# Mutations at the interface of an antibody Fv with a YCII-related domain

The target was a YCII-related domain-containing protein, or possibly one domain of it. The site comprised parts of two helices, the loop following the first, and a nearby strand.

Target sequence: MAWFIKTETFRWPHSQLLPHLRAHHRWVERLRGEGVVISSGYLVDDESRPGGGGLLLLQAEDHAAAEALVRQDPMVLSGGVDWRLQGWKPAVGDLGVH

Starting antibody Fv: VH: EVQLVESGGGLVKPGGSLRLSCAASGFTLSDYVMHWVRQAPGKGLEWVSSIVWIVGNRYYADSVKGRFTISRDNSGNSLFLQMNSLRVEDTAVYYCARTTSYFENDRLVLLLGNWGQGTLVTVSS VL: QSVLTQTPSASGTPGQRVTISCSGSRSNLDIDYLYWFQQFPGAAPQLLIYRADKRRSGVPARFSGSKSDTSASLAISGLRSEDEAHYYCAAFDRILNIWVFGGGTKVTVL

Predicted complex (target, then binder):
Amino acid sequence: MAWFIKTETFRWPHSQLLPHLRAHHRWVERLRGEGVVISSGYLVDDESRPGGGGLLLLQAEDHAAAEALVRQDPMVLSGGVDWRLQGWKPAVGDLGVH
Amino acid sequence: EVQLVESGGGLVKPGGSLRLSCAASGFTLSDYVMHWVRQAPGKGLEWVSSIVWIVGNRYYADSVKGRFTISRDNSGNSLFLQMNSLRVEDTAVYYCARTTSYFENDRLVLLLGNWGQGTLVTVSS
Amino acid sequence: QSVLTQTPSASGTPGQRVTISCSGSRSNLDIDYLYWFQQFPGAAPQLLIYRADKRRSGVPARFSGSKSDTSASLAISGLRSEDEAHYYCAAFDRILNIWVFGGGTKVTVL
């Protein structure tokens, strides 16, 4: 298993993305409940306000498997975000993200 | 019309190896959590291993860690259990099973509801 | 190690109520991930109850589940000869992503 980071930047206004964000949170909840190692969060500005993007951290067997899962993300399916998927090799430290 | 059919069971000596297969039909195997569950003759059920969705996280019972490997072939829609360093206590009927999930009143429901008919593994000297 | 302990047997005559129990540690008895299975001789297990007290579609209303902090019960009211089977409780641990089964209870119809 390897680690992957999907980052996204919102193309659309928040109000237009809101139904897709709700669907995304449901999708992540389902994945976590079934044993996928995954965490989702907002990218925020210096005042902790949402900055028009998101970050998804996940485990998968390889990049193709990670991409197959990410392409099911309701935010990606909406067409309202730009996104990028990268492998991440942890080097120093550990974090429990909840 | 969901069907799970196990095969590859048989007689094997302690320390030997065996590979079980489960052919799935009526669904795409990599869209679900798939399991192996075993039952020794005259005994209860014991969960053995799971593999999760396309991403492929794998989980094992402590009794089989390091000896058994769950895997799948997505193109052939088949699940496998590679069993190495077999012991007499591994003697059992091995079932292939599927979990489905949905939300019910804002609660995640997991149903371990689809099972094959099992394949017998006998480990005996 | 998480262990689910069941009474090994229970019996009744047709029409009676039979209750079987399952006990475990607090860490594994989450109401959302507590289950009951029925198994007839020579057959695979069949899911009866999910979320401690919810019947799967097609399960007769005479089967009912309940839960306390460290134990769960399956009750069969109006016992019928076709209810003679083994019954297993099970739990899913969402933290460890493992399943645990109880040792099973044989229900005999006299």
């Amino acid at each position: 298993m390897a680690w992957f980071i999907k980052t996204e930047t919102f193309r659309w206004p928040h109000s237009q993305l809101l139904p897709h964000l709700r669907a995304h949170h449901r999708w992540v909840e389902r994945l976590r409940g079934e044993g996928v190692v995954i965490s989702s969060g907002y990218l925020v500005d210096d005042e902790s306000r949402p900055g028009g993007g998101g970050l998804l951290l996940l485990q998968a067997e390889d990049h193709a498997a990670a991409e197959a899962l990410v392409r099911q993300d309701p935010m990606v399916l909406s067409g309202g975000v730009d996104w990028r998927l990268q492998g991440w090799k942890p080097a120093v430290g550990d974090l429990g993200v909840h | 019309e969901v069907q799970l059919v196990e095969s590859g069971g048989g007689l094997v000596k302690p320390g030997g190896s065996l590979r079980l297969s489960c052919a799935a039909s009526g669904f795409t195997l990599s869209d679900y959590v798939m399991h192996w569950v075993r039952q020794a003759p005259g005994k209860g059920l014991e969960w053995v291993s799971s593999i999760v969705w396309i991403v492929g996280n794998r989980y094992y019972a402590d009794s089989v860690k390091g000896r058994f490997t769950i895997s799948r072939d997505n193109s052939g829609n088949s699940l496998f259990l590679q069993m190495n360093s077999l012991r007499v206590e591994d003697t059992a009927v091995y079932y292939c099973a599927r979990t489905t999930s949905y939300f019910e009143n804002d609660r995640l429901v997991l149903l371990l509801g689809n099972w094959g008919q099992g394949t017998l593994v006998t480990v005996s000297s | 190690q998480s262990v689910l302990t069941q009474t090994p047997s229970a019996s009744g005559t047709p029409g009676q109520r039979v209750t079987i129990s399952c006990s475990g540690s607090r860490s594994n008895l989450d109401i959302d991930y507590l289950y009951w299975f029925q198994q007839f001789p020579g057959a695979a297990p069949q899911l009866l109850i999910y979320r401690a007290d919810k019947r799967r579609s097609g399960v007769p209303a005479r089967f009912s589940g309940s839960k306390s902090d460290t134990s769960a019960s399956l009750a069969i009211s109006g016992l019928r000869s076709e209810d003679e089977a083994h019954y297993y409780c099970a739990a899913f641990d969402r933290i460890l992503n493992i399943w645990v089964f109880g040792g099973g209870t044989k229900v005999t119809v006299l």

Residues are numbered sequentially along each chain, without an antibody numbering scheme. All structures and outcomes were computed from models of the interface, and none was measured. Each step mutated the best design so far, called the parent, and was compared with it.

## The helix end and its flanking loops

Step 1 introduced heavy-chain Y59D/L110D, and the mutant looked like a large step backward in the predictions. Heavy-chain Tyr59 had rested on target Gly35 and hydrogen-bonded to its backbone, while heavy-chain Leu110 lay against target Glu34. The mutant could not be placed reliably. Repulsion from Glu34 and loss of the tyrosine contacts were both plausible causes.

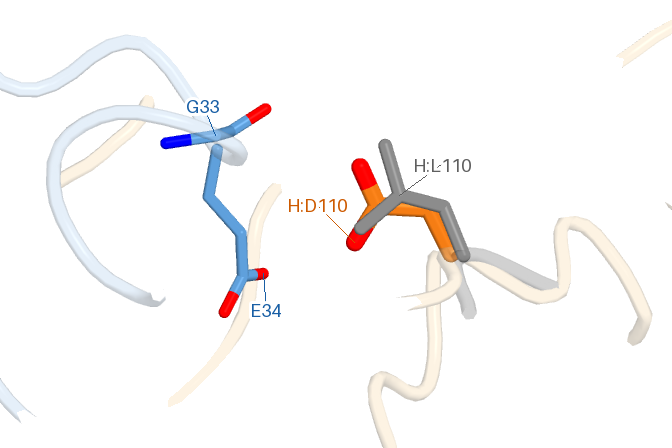
Heavy-chain L110D, overlaid on the parent's pose near target Gly33 and Glu34, with the old side chain gray, the new one orange and target residues blue. In every panel, a dashed line is a polar contact in that particular model; a bond that most other predictions lack is treated as absent in the text.

With heavy-chain S101D/L108V in step 2, predicted binding became much worse. Heavy-chain Ser101 had hydrogen-bonded to target Arg30 and Glu34, and heavy-chain Leu108 had covered target Arg30 and Gly33. No dependable pose emerged. An aspartate beside Glu34 may have been unfavorable, but its effect could not be separated from that of shortening the leucine.

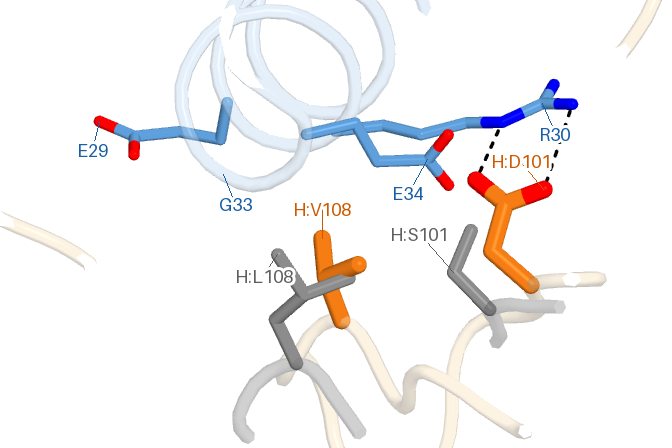
Heavy-chain S101D/L108V beside target Glu29, Arg30, Gly33 and Glu34.

In step 3, the modelled interface of heavy-chain G56V was worse than the parent's. The glycine had only grazed target Met1 and Glu61. Valine pressed against Glu61, which lost its salt bridge to heavy-chain framework residue Arg72. This part of CDR-H2 may have had little room for a bulky side chain.

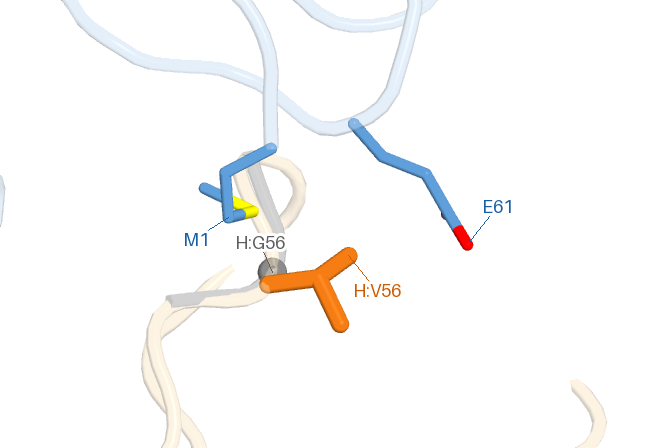
Heavy-chain G56V with target Met1 and Glu61.

The model suggested that heavy-chain Y59I/L108I, in step 4, left affinity far lower than before. Isoleucine could not reproduce the tyrosine's hydrogen bond to target Gly35, and at position 108 it changed the shape presented to target Arg30 and Gly33. The pose was too uncertain to show which change mattered.

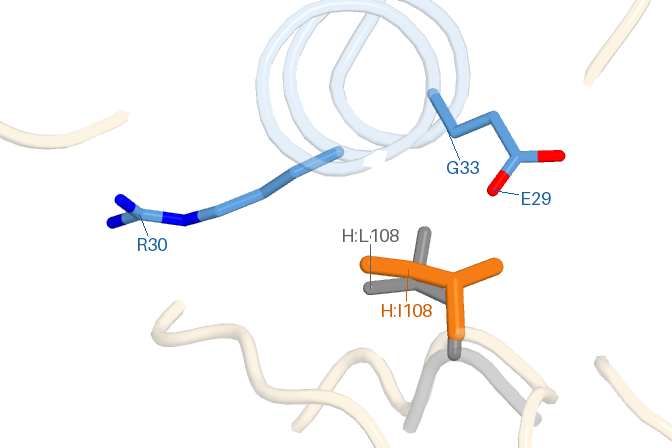
Heavy-chain L108I near target Glu29, Arg30 and Gly33.

The binder bearing heavy-chain G56R/S101N, in step 5, was predicted to hold the target less well than the parent. Arg56 formed salt bridges with target Glu61 and Asp62, and Asn101 kept hydrogen bonds to target Arg30 and Glu34. Although some packing was gained elsewhere, heavy-chain Val52 lost its packing against target Val36, as did heavy-chain Trp53 against target Arg30 and Glu34. These losses may have outweighed the new charge pairs.

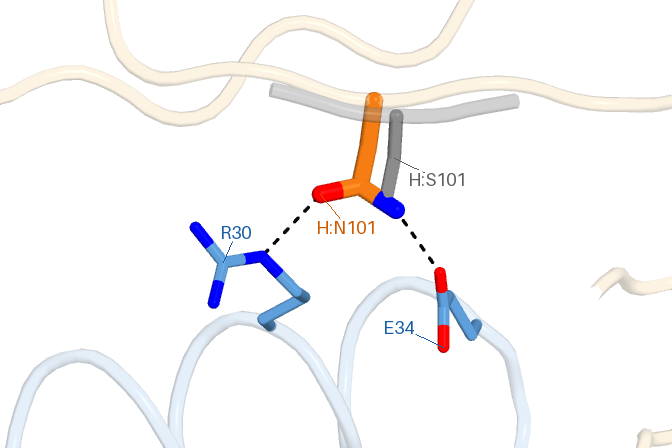
Heavy-chain S101N with target Arg30 and Glu34.

## The helix face beneath CDR-H3

In step 6, the binder with heavy-chain F103W roughly matched the parent in predicted binding. Phenylalanine had lain across target Arg26, Glu29 and Arg30. Tryptophan kept Arg26 and Glu29 but left Arg30, while the backbone of heavy-chain Asn105 gained a hydrogen bond to Arg26. The changes apparently balanced, and the mutation was not kept.

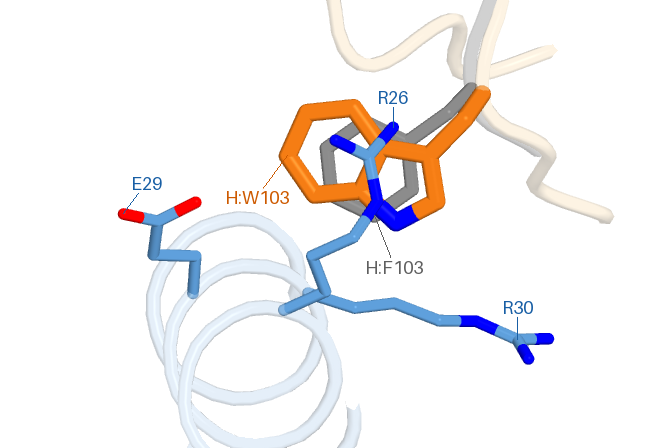
Heavy-chain F103W with target Arg26, Glu29 and Arg30.

Step 7 paired heavy-chain L108I with light-chain N97G, which looked like a major setback in the model. The leucine had contacted target Arg30 and Gly33, whereas the asparagine only brushed target Glu34 and Gly35. No reliable complex was obtained, so the contacts could not assign the loss to either mutation.

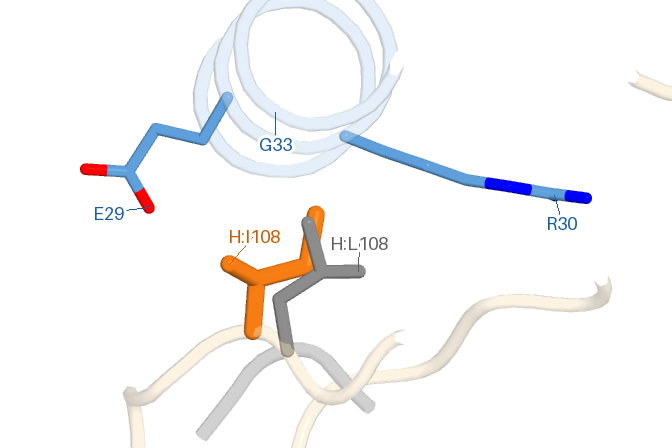
Heavy-chain L108I beside target Glu29, Arg30 and Gly33.

## The surface around target Arg30 to Gly35

With heavy-chain W53K in step 8, predicted binding improved. Tryptophan had leaned on target Arg30, Leu31 and Glu34 and hydrogen-bonded to Glu34. Lysine kept the packing against Leu31 and Glu34 and formed a salt bridge with the latter. Its hydrocarbon stem and charged tip probably suited this mixed surface, even though heavy-chain Leu110 drew away from Glu34. This mutant became the parent.

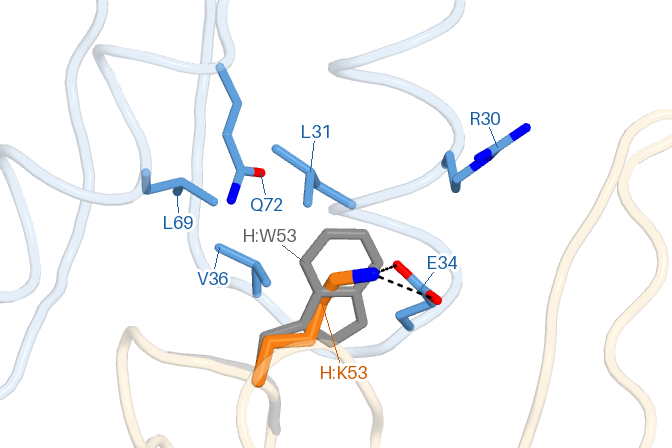
Heavy-chain W53K among target Arg30, Leu31, Glu34, Val36, Leu69 and Gln72.

In step 9, heavy-chain L110I with light-chain N97K gave a better computed interface than the parent's. Both old residues had made only glancing contact. Ile110 settled against target Gly33, which heavy-chain Leu108 gave up, and Lys97 lay on target Gly35 and hydrogen-bonded to the backbone of target Arg32. Exposed carbonyls at a helix end can favor lysine, but either mutation could have supplied the gain. Both were carried forward with heavy-chain Lys53.

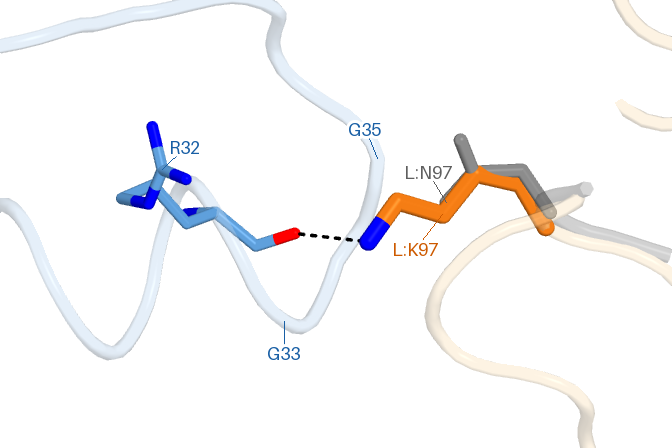
Light-chain N97K with target Arg32, Gly33 and Gly35.

According to the model, heavy-chain F103Y in step 10 left affinity about where it was. Tyrosine retained packing against target Arg26 and Arg30 and added hydrogen bonds to their backbone, but lost the contact with target Glu29. The new bonds may only have repaid that loss and the cost of removing water from the hydroxyl. Phenylalanine was retained.

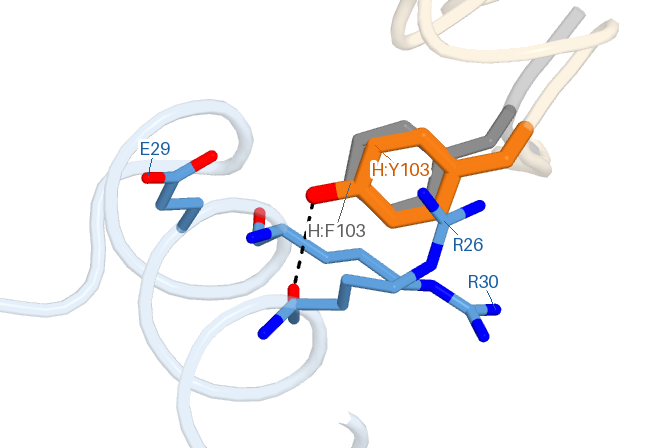
Heavy-chain F103Y beside target Arg26, Glu29 and Arg30.

The binder bearing heavy-chain S101L, in step 11, was expected to bind far more weakly than the parent. Leucine touched target Arg30, Gly33 and Glu34, but the serine's hydrogen bonds to Arg30 and Glu34 disappeared. Heavy-chain Phe103 also lost target Arg30, and heavy-chain Ile54 lost target Leu69. A larger nonpolar group seemed poorly suited to a place between two charged residues.

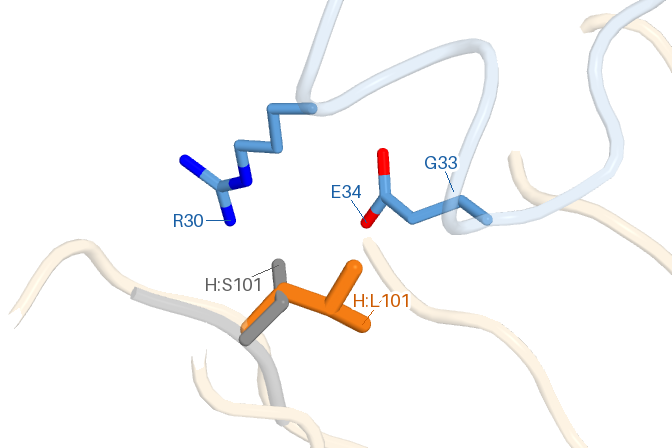
Heavy-chain S101L with target Arg30, Gly33 and Glu34.

In step 12, the binder with the reversions heavy-chain K53W and light-chain K97N fell far short of the parent in predicted binding. Tryptophan regained target Arg30 but gave up the salt bridge to target Glu34, and asparagine lost the bond to the backbone of target Arg32. This agreed with step 8, although the light-chain lysine's own share remained unresolved.

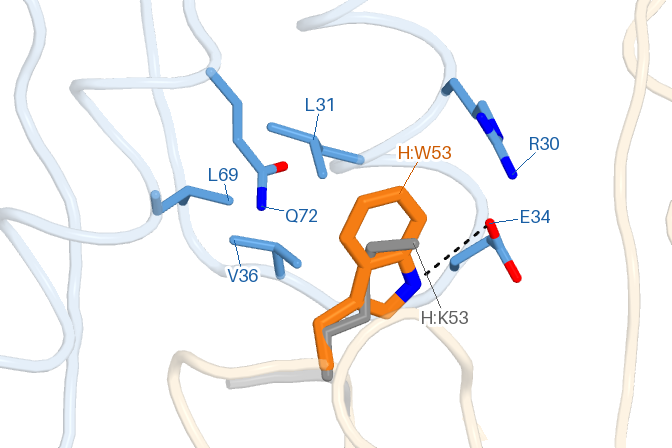
Heavy-chain K53W among target Arg30, Leu31, Glu34, Val36, Leu69 and Gln72.

## CDR-H2 and the edges of the site

Step 13 introduced heavy-chain V52G, which looked like a large loss in the predictions. Valine had sat against target Gly35 and Val36, whereas glycine made no lasting contact. Heavy-chain Asn57 exchanged target Met1 and Gln59 for a bond to the Gly35 backbone, and heavy-chain Ile54 left target Ala65. The valine therefore probably helped to position the loop as well as to fill space.

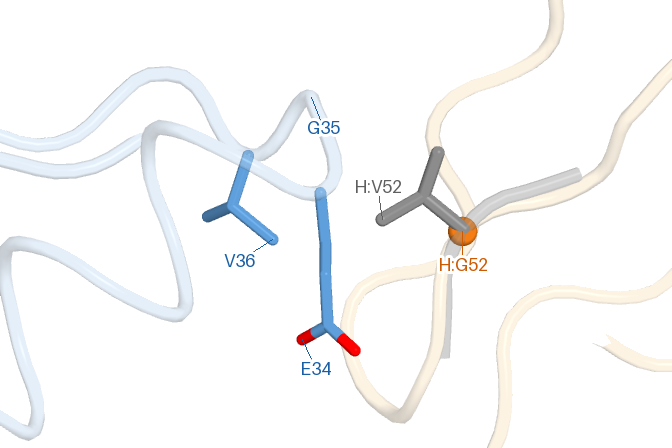
Heavy-chain V52G near target Glu34, Gly35 and Val36.

With heavy-chain G56A in step 14, computed binding stayed about the same, and glycine was kept. Alanine made closer contact with target Glu61, and the salt bridge from heavy-chain Arg72 was lost, as with valine. Losing that bridge was thus unlikely to explain step 3 alone. Side-chain size was a more consistent explanation, though the parents differed.

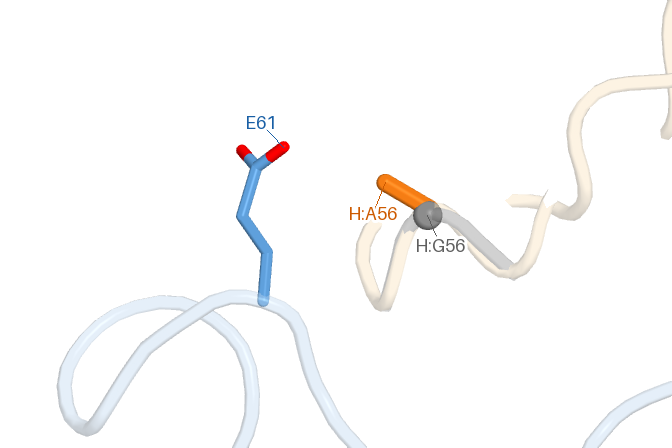
Heavy-chain G56A beside target Glu61.

In step 15, the predicted interface of heavy-chain V33G/D106W was far worse than the parent's. Glycine removed the valine's contact with target Glu34, and tryptophan replaced the aspartate's salt bridge to target Arg26 with packing alone. Heavy-chain Lys53 and Ile54 also lost target Leu31 and Ala65, respectively. Either mutation, or both, could have been responsible.

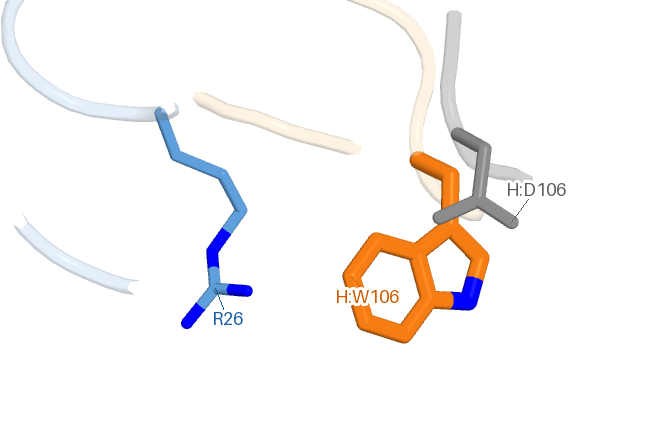
Heavy-chain D106W with target Arg26.

## The interface as a whole

The best design came from step 9 and carried heavy-chain W53K/L110I and light-chain N97K. It was predicted to bind far better than the starting Fv, with a confidently modelled interface.

Final sequence: VH: EVQLVESGGGLVKPGGSLRLSCAASGFTLSDYVMHWVRQAPGKGLEWVSSIVKIVGNRYYADSVKGRFTISRDNSGNSLFLQMNSLRVEDTAVYYCARTTSYFENDRLVILLGNWGQGTLVTVSS VL: QSVLTQTPSASGTPGQRVTISCSGSRSNLDIDYLYWFQQFPGAAPQLLIYRADKRRSGVPARFSGSKSDTSASLAISGLRSEDEAHYYCAAFDRILKIWVFGGGTKVTVL

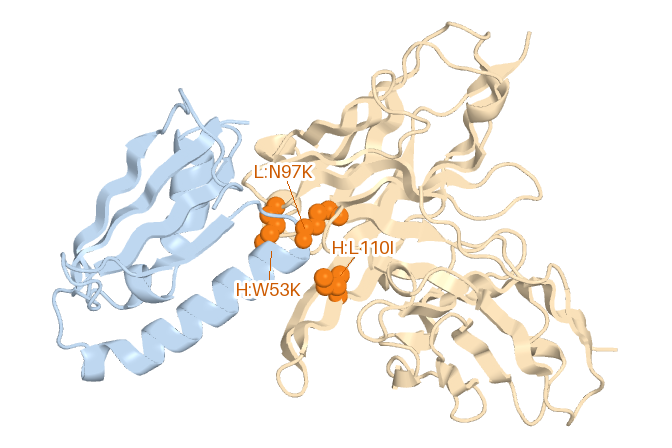
The final complex, with the target pale blue, the binder pale orange and side chains that differ from the start as orange spheres.

The predictions favored a binder that enclosed the target's helix end, from Arg30 to Gly35, with close packing and matched polar groups. The clearest preferences were heavy-chain lysine at 53 to pair with target Glu34, a small hydrogen-bonding serine at 101, and valine at 52 against the target loop. Heavy-chain Ile110 and light-chain Lys97 were favored as a pair. Heavy-chain position 103 accepted each aromatic residue tried, and position 56 accepted glycine or alanine. Heavy-chain Ile54 and Val55 supplied hydrophobic contact around target Leu69, and heavy-chain Arg58 paired with target Glu61, though these were never varied.

The predictions disfavored nonpolar bulk at heavy-chain 101, larger residues at 56 and removal of the side chain at 52. With less certainty, because the mutations came in pairs, they also argued against placing acidic residues near target Glu34 and against replacing heavy-chain Val33, Tyr59, Asp106 or Leu108.